The surface this nanobody covers is mostly helical, with a hydrophobic patch of valine, alanine, leucine and tryptophan set among arginines and glutamates. It belongs to a flagellar protein from Alcanivoracaceae, shown here as what may be a single domain.

Target: MTDATDARDGKAVSPERVLVAYELLLTRSLRMLASARAQDWDALVDEQTRYVMEVEWLARHEQSVALPLDAVERKAVLLARMLENEREVRACLTARRDELGQLLGTSMRQRELGRAYRPRRPLPVDIHPLFDPDKP

Starting nanobody: QVQLQESGGGSVQAGGSLRLSCVASGSISNFDVMDWYRQAPGKQRELVAGIYIDGRTRYGDFVKGRFTISRDNAKNTVYLQMDSLKPEDTAVYYCAAFSIDDGAEPYDYWGHGTQVTVSS

Co-folded model of the target and the binder:
Amino acid sequence: MTDATDARDGKAVSPERVLVAYELLLTRSLRMLASARAQDWDALVDEQTRYVMEVEWLARHEQSVALPLDAVERKAVLLARMLENEREVRACLTARRDELGQLLGTSMRQRELGRAYRPRRPLPVDIHPLFDPDKP
Amino acid sequence: QVQLQESGGGSVQAGGSLRLSCVASGSISNFDVMDWYRQAPGKQRELVAGIYIDGRTRYGDFVKGRFTISRDNAKNTVYLQMDSLKPEDTAVYYCAAFSIDDGAEPYDYWGHGTQVTVSS
């Protein structure tokens, strides 16, 4: 039953399939870059997850395959392109981290100013200071 | 369950044209690669054409501009336009689809094949 229909266990991984996997890594790398440029961080995380799964597949299967010279040369081109894309994705992520740090720093300064002026609970005649936006 | 269904095969005279179609059915909506392979009697199966989900294409060396692969991702369909057919193109043509992120292990799906016969 399982033996007769288990074609996946019986097939050797071919050099062509390994090269296809590298081409797919480039596809995902380009989608990651597009997502990063669009600031679509959910899509970026999704593509990164799939990218890692493909890298893990290659790690398990590539060692058993001898690539011909033209495939080795194509692989090198693909890896170089993916490294370029990774650098730009990393730059986008760094810019986002810095932007969030500025926003958090601004919010913390507003909270510190509110605490530094610590509104006394004045007698019920005065207007309270501007509220902290984190208050319920 | 995923199934690939080829159609469009048949007999044609040398110099003629055929268009093959392959429809993927089942719960999978995104194959990363859809390919056409062929196998003539006594020969090894060989890549004819492949197309990635991003639209990039690749062709076996023997195609040399005579065939064109395309895909319609909304219909999960891949097409092979075969022009200037030669008797040596006679073979069973198989549709294959590949996804690395299909479950825990990536694997190929294969159709049953469609016969193409080119008479001189």
């Amino acid at each position: 039953m399982t033996d007769a229909t288990d074609a996946r266990d019986g097939k050797a991984v071919s050099p062509e399939r390994v090269l296809v996997a590298y081409e797919l890594l480039l596809t995902r790398s380009l989608r990651m870059l597009a997502s990063a440029r669009a600031q679509d961080w959910d899509a970026l995380v999704d593509e990164q997850t799939r990218y890692v799964m493909e890298v893990e597949w290659l790690a398990r299967h590539e060692q058993s395959v001898a690539l011909p010279l033209d495939a080795v040369e194509r692989k090198a081109v693909l890896l170089a392109r993916m490294l370029e894309n990774e650098r730009e994705v990393r730059a986008c992520l760094t810019a986002r981290r810095d932007e969030l740090g500025q926003l958090l720093g601004t919010s913390m300064r507003q909270r510190e100013l509110g605490r530094a002026y610590r509104p006394r609970r004045p007698l019920p005649v005065d207007i309270h200071p501007l509220f902290d936006p984190d208050k319920p | 369950q995923v199934q690939l269904q080829e159609s469009g095969g048949g007999s044609v005279q040398a110099g003629g044209s055929l268009r093959l179609s392959c429809v993927a059915s089942g719960s999978i909506s995104n194959f990363d690669v859809m390919d056409w392979y062929r196998q003539a009697p006594g020969k090894q199966r060989e890549l004819v054409a492949g197309i990635y989900i991003d639209g990039r294409t690749r062709y076996g060396d023997f195609v040399k501009g005579r065939f064109t692969i395309s895909r319609d991702n909304a219909k999960n369909t891949v097409y092979l336009q075969m022009d200037s057919l030669k008797p040596e193109d006679t073979a069973v043509y198989y549709c294959a689809a590949f996804s690395i992120d299909d479950g825990a292990e990536p694997y190929d799906y294969w159709g049953h094949g469609t016969q193409v016969t080119v008479s001189s």

All structures and outcomes here are computed predictions, with nothing measured in the lab. Residues are numbered sequentially along each chain, not by an antibody scheme. Each round changes the binding loops (CDRs) of the baseline, the best nanobody so far.

## Round 1: Ile100 and Pro106

In CDR3, Ile100 rests against target Glu54, and Pro106 against target Trp57. What happens on changing isoleucine 100 to phenylalanine and proline 106 to glycine?

Result: The pair comes out ahead in the prediction and becomes the baseline. The nanobody shifts, and Phe100 reaches target Ala21, Leu24, Glu54 and Trp57. That tryptophan also meets binder Phe98 and hydrogen-bonds to Gly106's backbone. The larger ring probably fills the patch better, though either change could contribute.

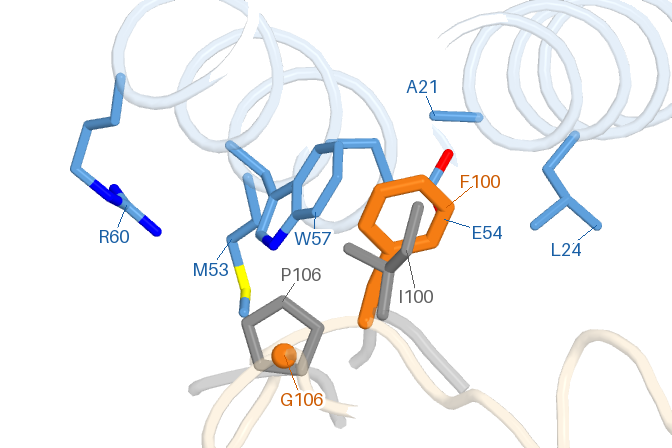
Isoleucine 100 to phenylalanine and proline 106 to glycine, with old side chains gray, new ones orange, and target residues, including Leu24 and Trp57, blue. Each close-up shows one of several predicted models, with close polar atoms joined by dashes; the text goes by what most predictions agree on, which may be fewer bonds.

## Round 2: Tyr52 and Phe100

CDR2's Tyr52 lies against target Glu23 and Leu24, while Phe100 covers the patch. How do tyrosine 52 to phenylalanine and phenylalanine 100 to histidine fare?

Result: A large predicted loss leaves the baseline standing. In a shifted pose, Phe52 keeps tyrosine's partners but His100 finds no lasting contact, suggesting that its smaller, more polar ring suits the patch poorly.

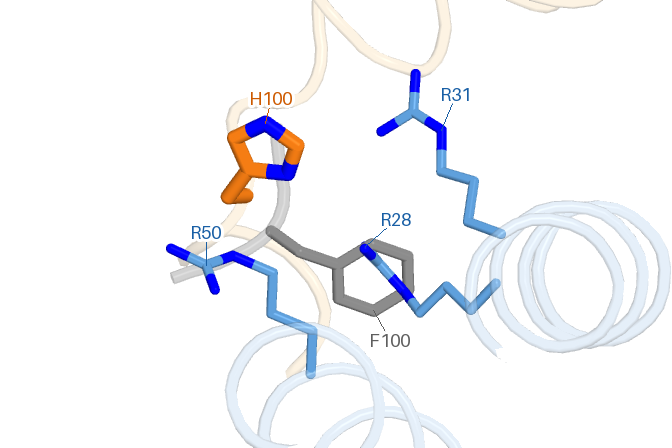
Phenylalanine 100 to histidine, with the old binder overlaid on the new pose and target Arg28, Arg31 and Arg50 drawn.

## Round 3: Asn30, Ala104 and Asp108

Asn30 in CDR1 and Ala104 in CDR3 have no consistent partners, while Asp108 forms a salt bridge with target Arg17. What about asparagine 30 to serine, alanine 104 to glycine and aspartate 108 to glutamate?

Result: This is a predicted gain, and all three carry forward. Glu108 keeps the bridge and also lies against Arg17, plausibly thanks to its extra length. Ser30 stays free, Gly104 grazes target Met53 and Trp57, and Gly106 loses its hydrogen bond. No single change can claim the credit.

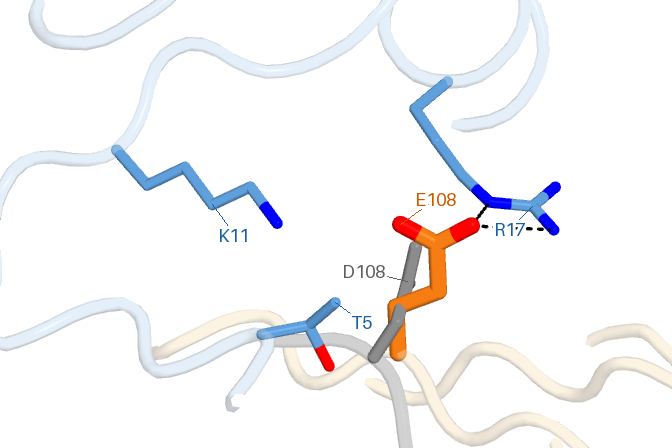
Aspartate 108 to glutamate, with target Thr5, Lys11 and Arg17.

## Round 4: Asp54, Phe100 and Glu108

CDR2's Asp54 hydrogen-bonds to target Thr27, Phe100 occupies the patch, and Glu108 pairs with target Arg17. What follows from aspartate 54 to glutamate, phenylalanine 100 to isoleucine and glutamate 108 to aspartate?

Result: The variant comes out far behind in the prediction and is dropped. The Thr27 bond and Arg17 bridge survive, but Ile100 misses target Ala21 and Leu24, and Asp108 no longer nestles against Arg17. Thinner packing is the likely cost.

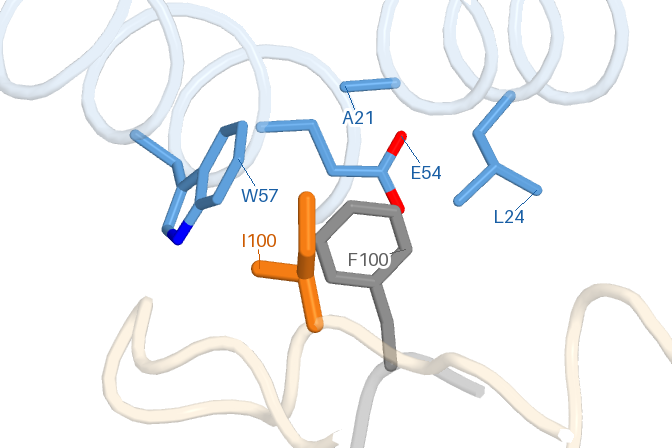
Phenylalanine 100 to isoleucine, with target Ala21, Leu24, Glu54 and Trp57.

## Round 5: Phe100, Gly103 and Glu108

Between Phe100 on the patch and Glu108 on target Arg17, Gly103 brushes target Met53. How does CDR3 take phenylalanine 100 to asparagine, glycine 103 to arginine and glutamate 108 to lysine?

Result: The predicted loss is large, so none is kept. The pose moves, Asn100 trades the patch for a hydrogen bond to target Arg50's backbone, and Arg103 only skims Met53. Lys108 loses Arg17, probably because both are positive.

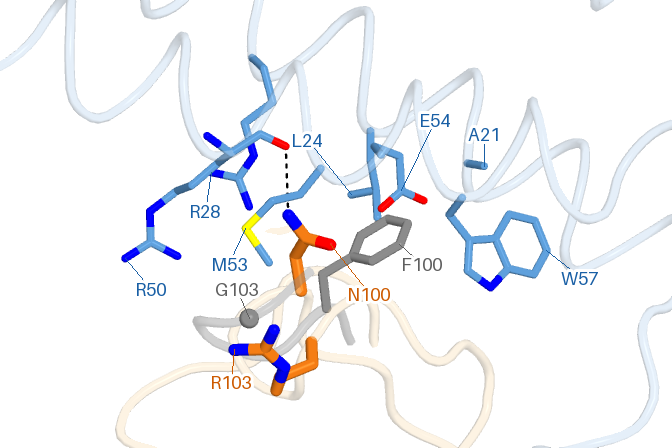
Phenylalanine 100 to asparagine and glycine 103 to arginine, with target Leu24, Arg50, Met53 and Trp57.

## Round 6: Phe98 and Glu105

CDR3's Phe98 presses against target Arg17, Leu24 and Trp57, and Glu105 bridges to target Arg60. What do phenylalanine 98 to tyrosine and glutamate 105 to phenylalanine do?

Result: They fall far behind in the prediction and are discarded. The nanobody cannot be placed reliably, so there are no new contacts to read. Burying a hydroxyl or removing a charge pair could each be costly.

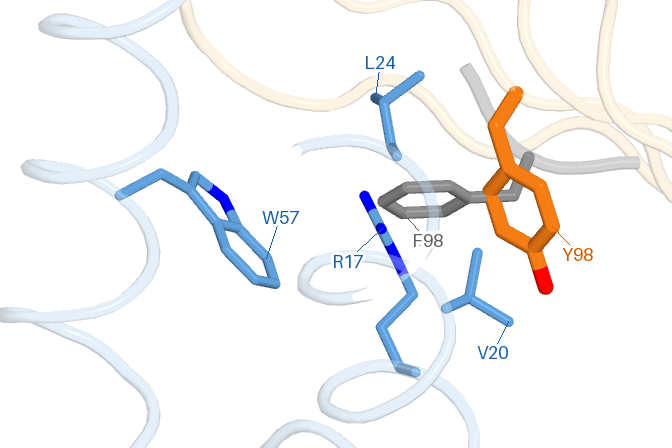
Phenylalanine 98 to tyrosine, with target Arg17, Val20, Leu24 and Trp57.

## Round 7: Phe98 and Asp102

Phe98 spans target Arg17, Leu24 and Trp57, while Asp102 pairs with target Arg50. What comes of phenylalanine 98 to asparagine and aspartate 102 to glutamate?

Result: The baseline stays, after a large predicted loss. In an altered pose, Asn98 hydrogen-bonds to Arg17 and touches target Val20 but gives up Leu24 and Trp57. Glu102 loses the bridge despite keeping its charge. One new polar bond apparently cannot repay those losses.

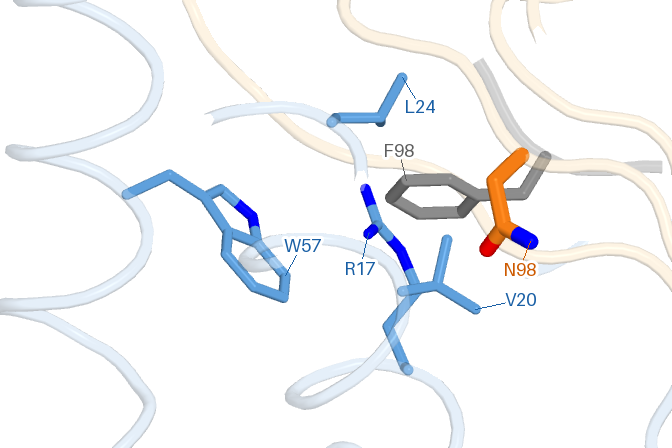
Phenylalanine 98 to asparagine, with target Arg17, Val20, Leu24 and Trp57.

## Round 8: Phe100, Gly103 and Gly106

Phe100 fills the patch, Gly103 grazes target Met53, and Gly106 lightly touches target Ala7 and Trp57. How about phenylalanine 100 to methionine, glycine 103 to arginine and glycine 106 to alanine?

Result: The trio lands far behind in the prediction and is set aside. Ala106 leans on Trp57 and Arg103 adds little, while Met100 misses target Ala21 and Leu24. Bridges to target Arg50 and Arg60 also vanish. A flexible chain may be a poor substitute for a flat ring.

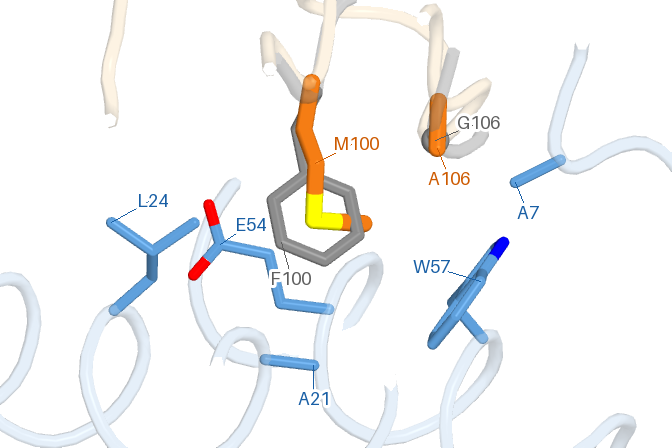
Phenylalanine 100 to methionine and glycine 106 to alanine, with target Ala21, Leu24 and Trp57.

## Round 9: Ile53, Phe100 and Gly104

CDR2's Ile53 just reaches target Arg31, Phe100 sits on the patch, and Gly104 skims target Met53 and Trp57. Where do isoleucine 53 to leucine, phenylalanine 100 to isoleucine and glycine 104 to alanine lead?

Result: They bring a large predicted loss and are not kept. The pose shifts, Leu53 remains peripheral, and Ala104's backbone hydrogen-bonds to target Arg60. Ile100 retains target Leu24 but misses Ala21, and the bridge to target Arg50 breaks. These differences may explain only part of the drop.

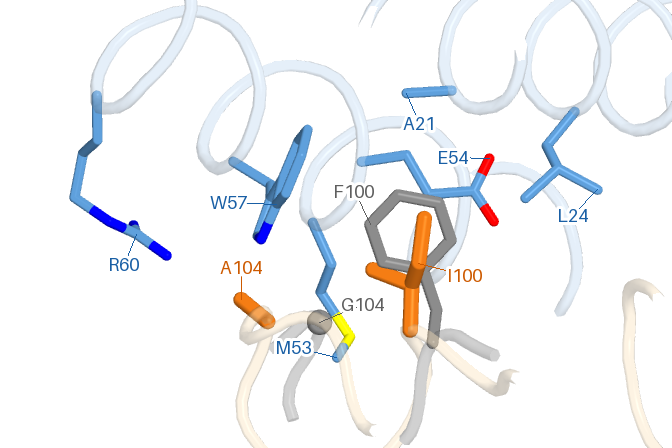
Phenylalanine 100 to isoleucine and glycine 104 to alanine, with target Ala21, Leu24, Trp57 and Arg60.

## Round 10: Arg58 and Glu108

CDR2's Arg58 bridges to target Glu16 but sits near the like-charged target Arg17, Glu108's partner. What is the effect of arginine 58 to serine and glutamate 108 to histidine?

Result: This pair finishes far behind in the prediction, leaving the baseline unchanged. No dependable pose emerges, but losing two salt bridges plausibly outweighs any relief from repulsion.

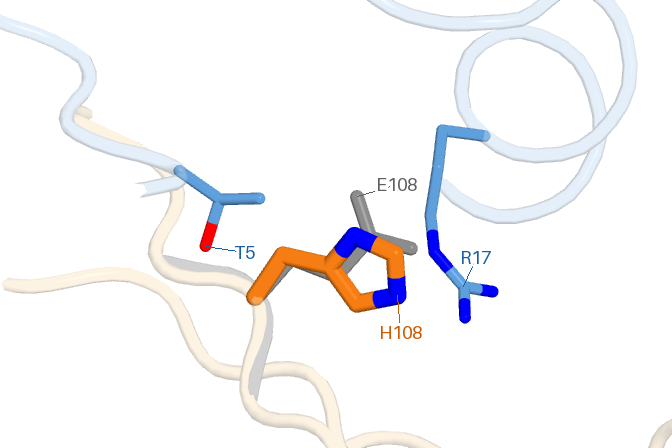
Glutamate 108 to histidine, overlaid on the baseline's pose, with target Thr5 and Arg17.

## Round 11: Ile28 and Ser99

Neither Ile28 in CDR1 nor Ser99 in CDR3 consistently touches the target. What happens with isoleucine 28 to valine and serine 99 to tyrosine?

Result: A predicted gain takes both into the baseline. Neither new residue makes lasting contact, so the contacts do not explain it. An effect on loop shape is one possibility.

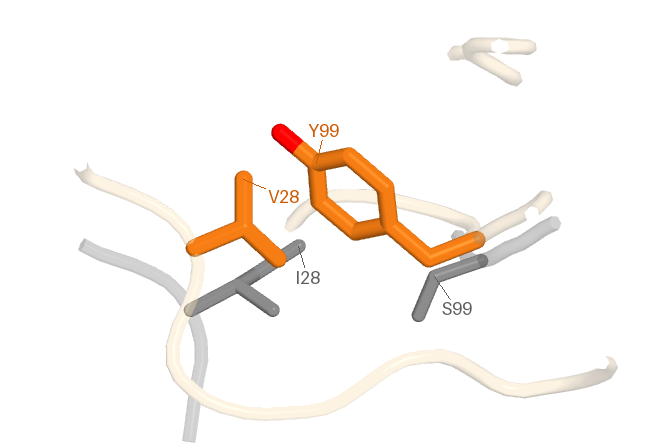
Isoleucine 28 to valine and serine 99 to tyrosine, with no target residue near enough to draw.

## Round 12: Arg58 and Glu105

Arg58 pairs with target Glu16, and Glu105 with target Arg60. How do arginine 58 to phenylalanine and glutamate 105 to lysine compare?

Result: Both are dropped after a large predicted loss. The nanobody's placement is uncertain, but phenylalanine cannot form a salt bridge, and lysine would likely repel Arg60.

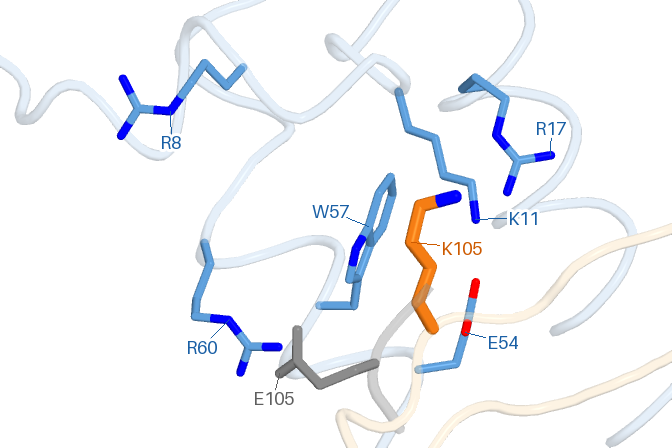
Glutamate 105 to lysine, with target residues including Trp57 and Arg60.

## Round 13: Phe100 and Tyr107

Phe100 covers the patch, while CDR3's Tyr107 only brushes target Ala7. What about phenylalanine 100 to isoleucine with tyrosine 107 to phenylalanine?

Result: The design comes out far behind in the prediction, and the baseline holds. Phe107 keeps the light touch, but Ile100 loses target Ala21 and Leu24, and Glu105's bridge disappears. Position 100 is the likelier cause, since every variant that removes its phenylalanine also loses Ala21.

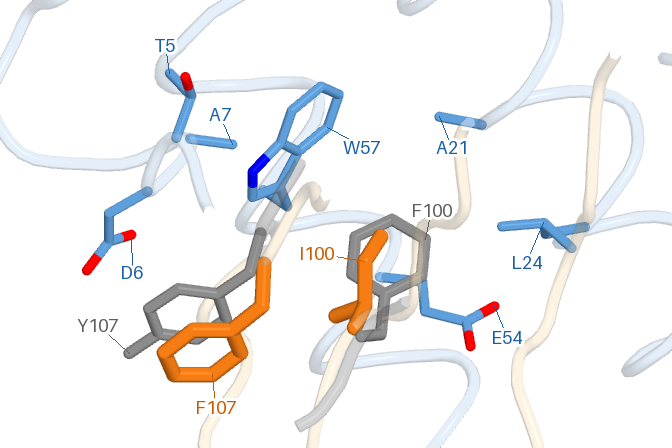
Phenylalanine 100 to isoleucine and tyrosine 107 to phenylalanine, with target Ala7, Ala21, Leu24 and Trp57.

## Round 14: Tyr107, Glu108 and Tyr109

Tyr107 and Tyr109 graze target Ala7 and Thr5 respectively, and Glu108 contacts target Thr5 and Arg17. What follows from tyrosine 107 to aspartate, glutamate 108 to glutamine and tyrosine 109 to glycine?

Result: A large predicted loss rules this set out. The nanobody shifts, Asp107 and Gly109 lose touch, and Phe100 slips off target Ala21. Neutral Gln108 offers Arg17 only a hydrogen bond. The missing charge probably matters, and the tyrosines may also support the loop.

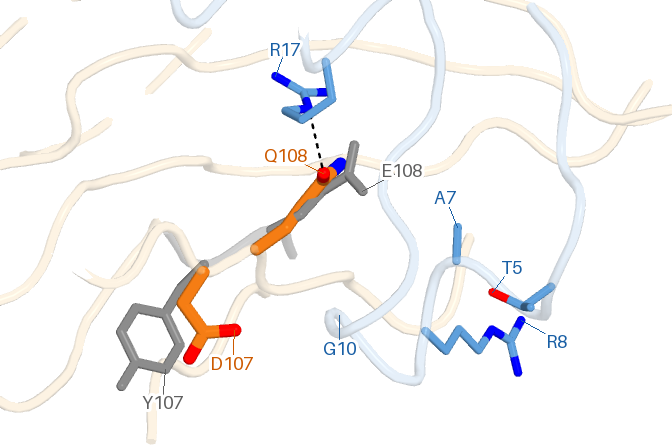
Glutamate 108 to glutamine and tyrosine 107 to aspartate, with target Thr5, Ala7 and Arg17.

## Round 15: Arg56 and Phe98

CDR2's Arg56 bridges to target Glu23 and hydrogen-bonds to its backbone and to target Thr27. Phe98 lies on target Arg17, Leu24 and Trp57. How do arginine 56 to lysine and phenylalanine 98 to leucine fare?

Result: They end far behind in the prediction, without a trustworthy pose, and are discarded. Lysine may not reproduce arginine's hydrogen bonds, and leucine offers less packing surface than a ring.

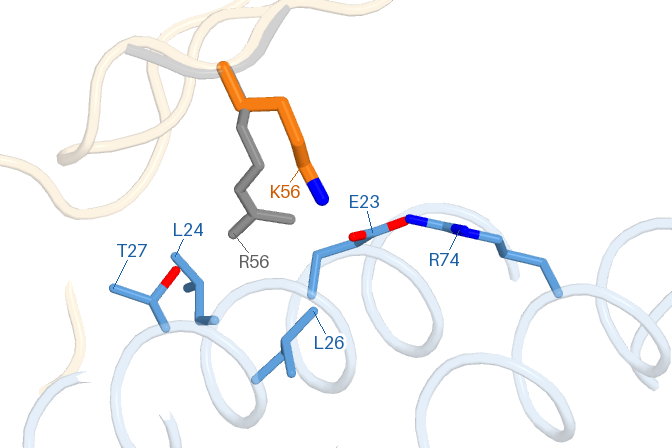
Arginine 56 to lysine, overlaid on the baseline's pose, with target Glu23, Leu24, Leu26, Thr27 and Arg74.

## What this target wants

The best design combines the changes from rounds 1, 3 and 11. It comes out far ahead of the start in the prediction, with a confidently modelled interface.

Final nanobody: QVQLQESGGGSVQAGGSLRLSCVASGSVSSFDVMDWYRQAPGKQRELVAGIYIDGRTRYGDFVKGRFTISRDNAKNTVYLQMDSLKPEDTAVYYCAAFYFDDGGEGYEYWGHGTQVTVSS

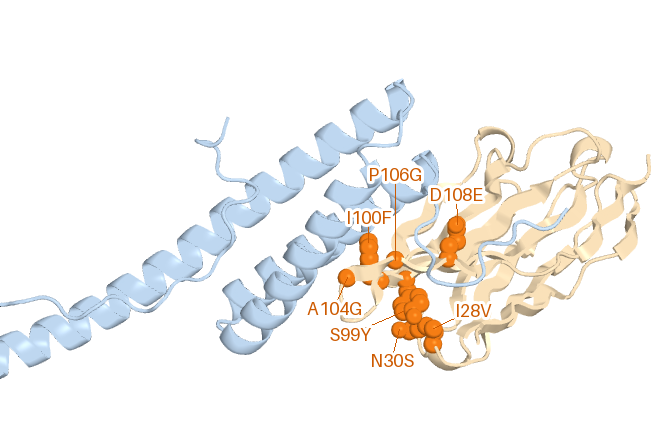
The final complex, with the target pale blue, the binder pale orange, and side chains that differ from the start as orange spheres.

The predictions favor phenylalanines at binder positions 98 and 100, both against target Leu24 and Trp57, with Phe100 also reaching Ala21. Around them, they favor acidic binder residues facing target arginines: Asp35 and Glu108 with Arg17, Asp102 with Arg50, and Glu105 with Arg60. CDR2 adds Tyr52 against target Val20, Glu23 and Leu24, Asp54 bonded to target Thr27, and Arg56 and Arg58 paired with target Glu23 and Glu16.

The predictions disfavor designs that replace either phenylalanine with a polar or nonaromatic side chain, or that neutralize or reverse those charges. Even conservative swaps at the interface deserve caution. Because every round combines changes, these are patterns across designs rather than proof for any single residue.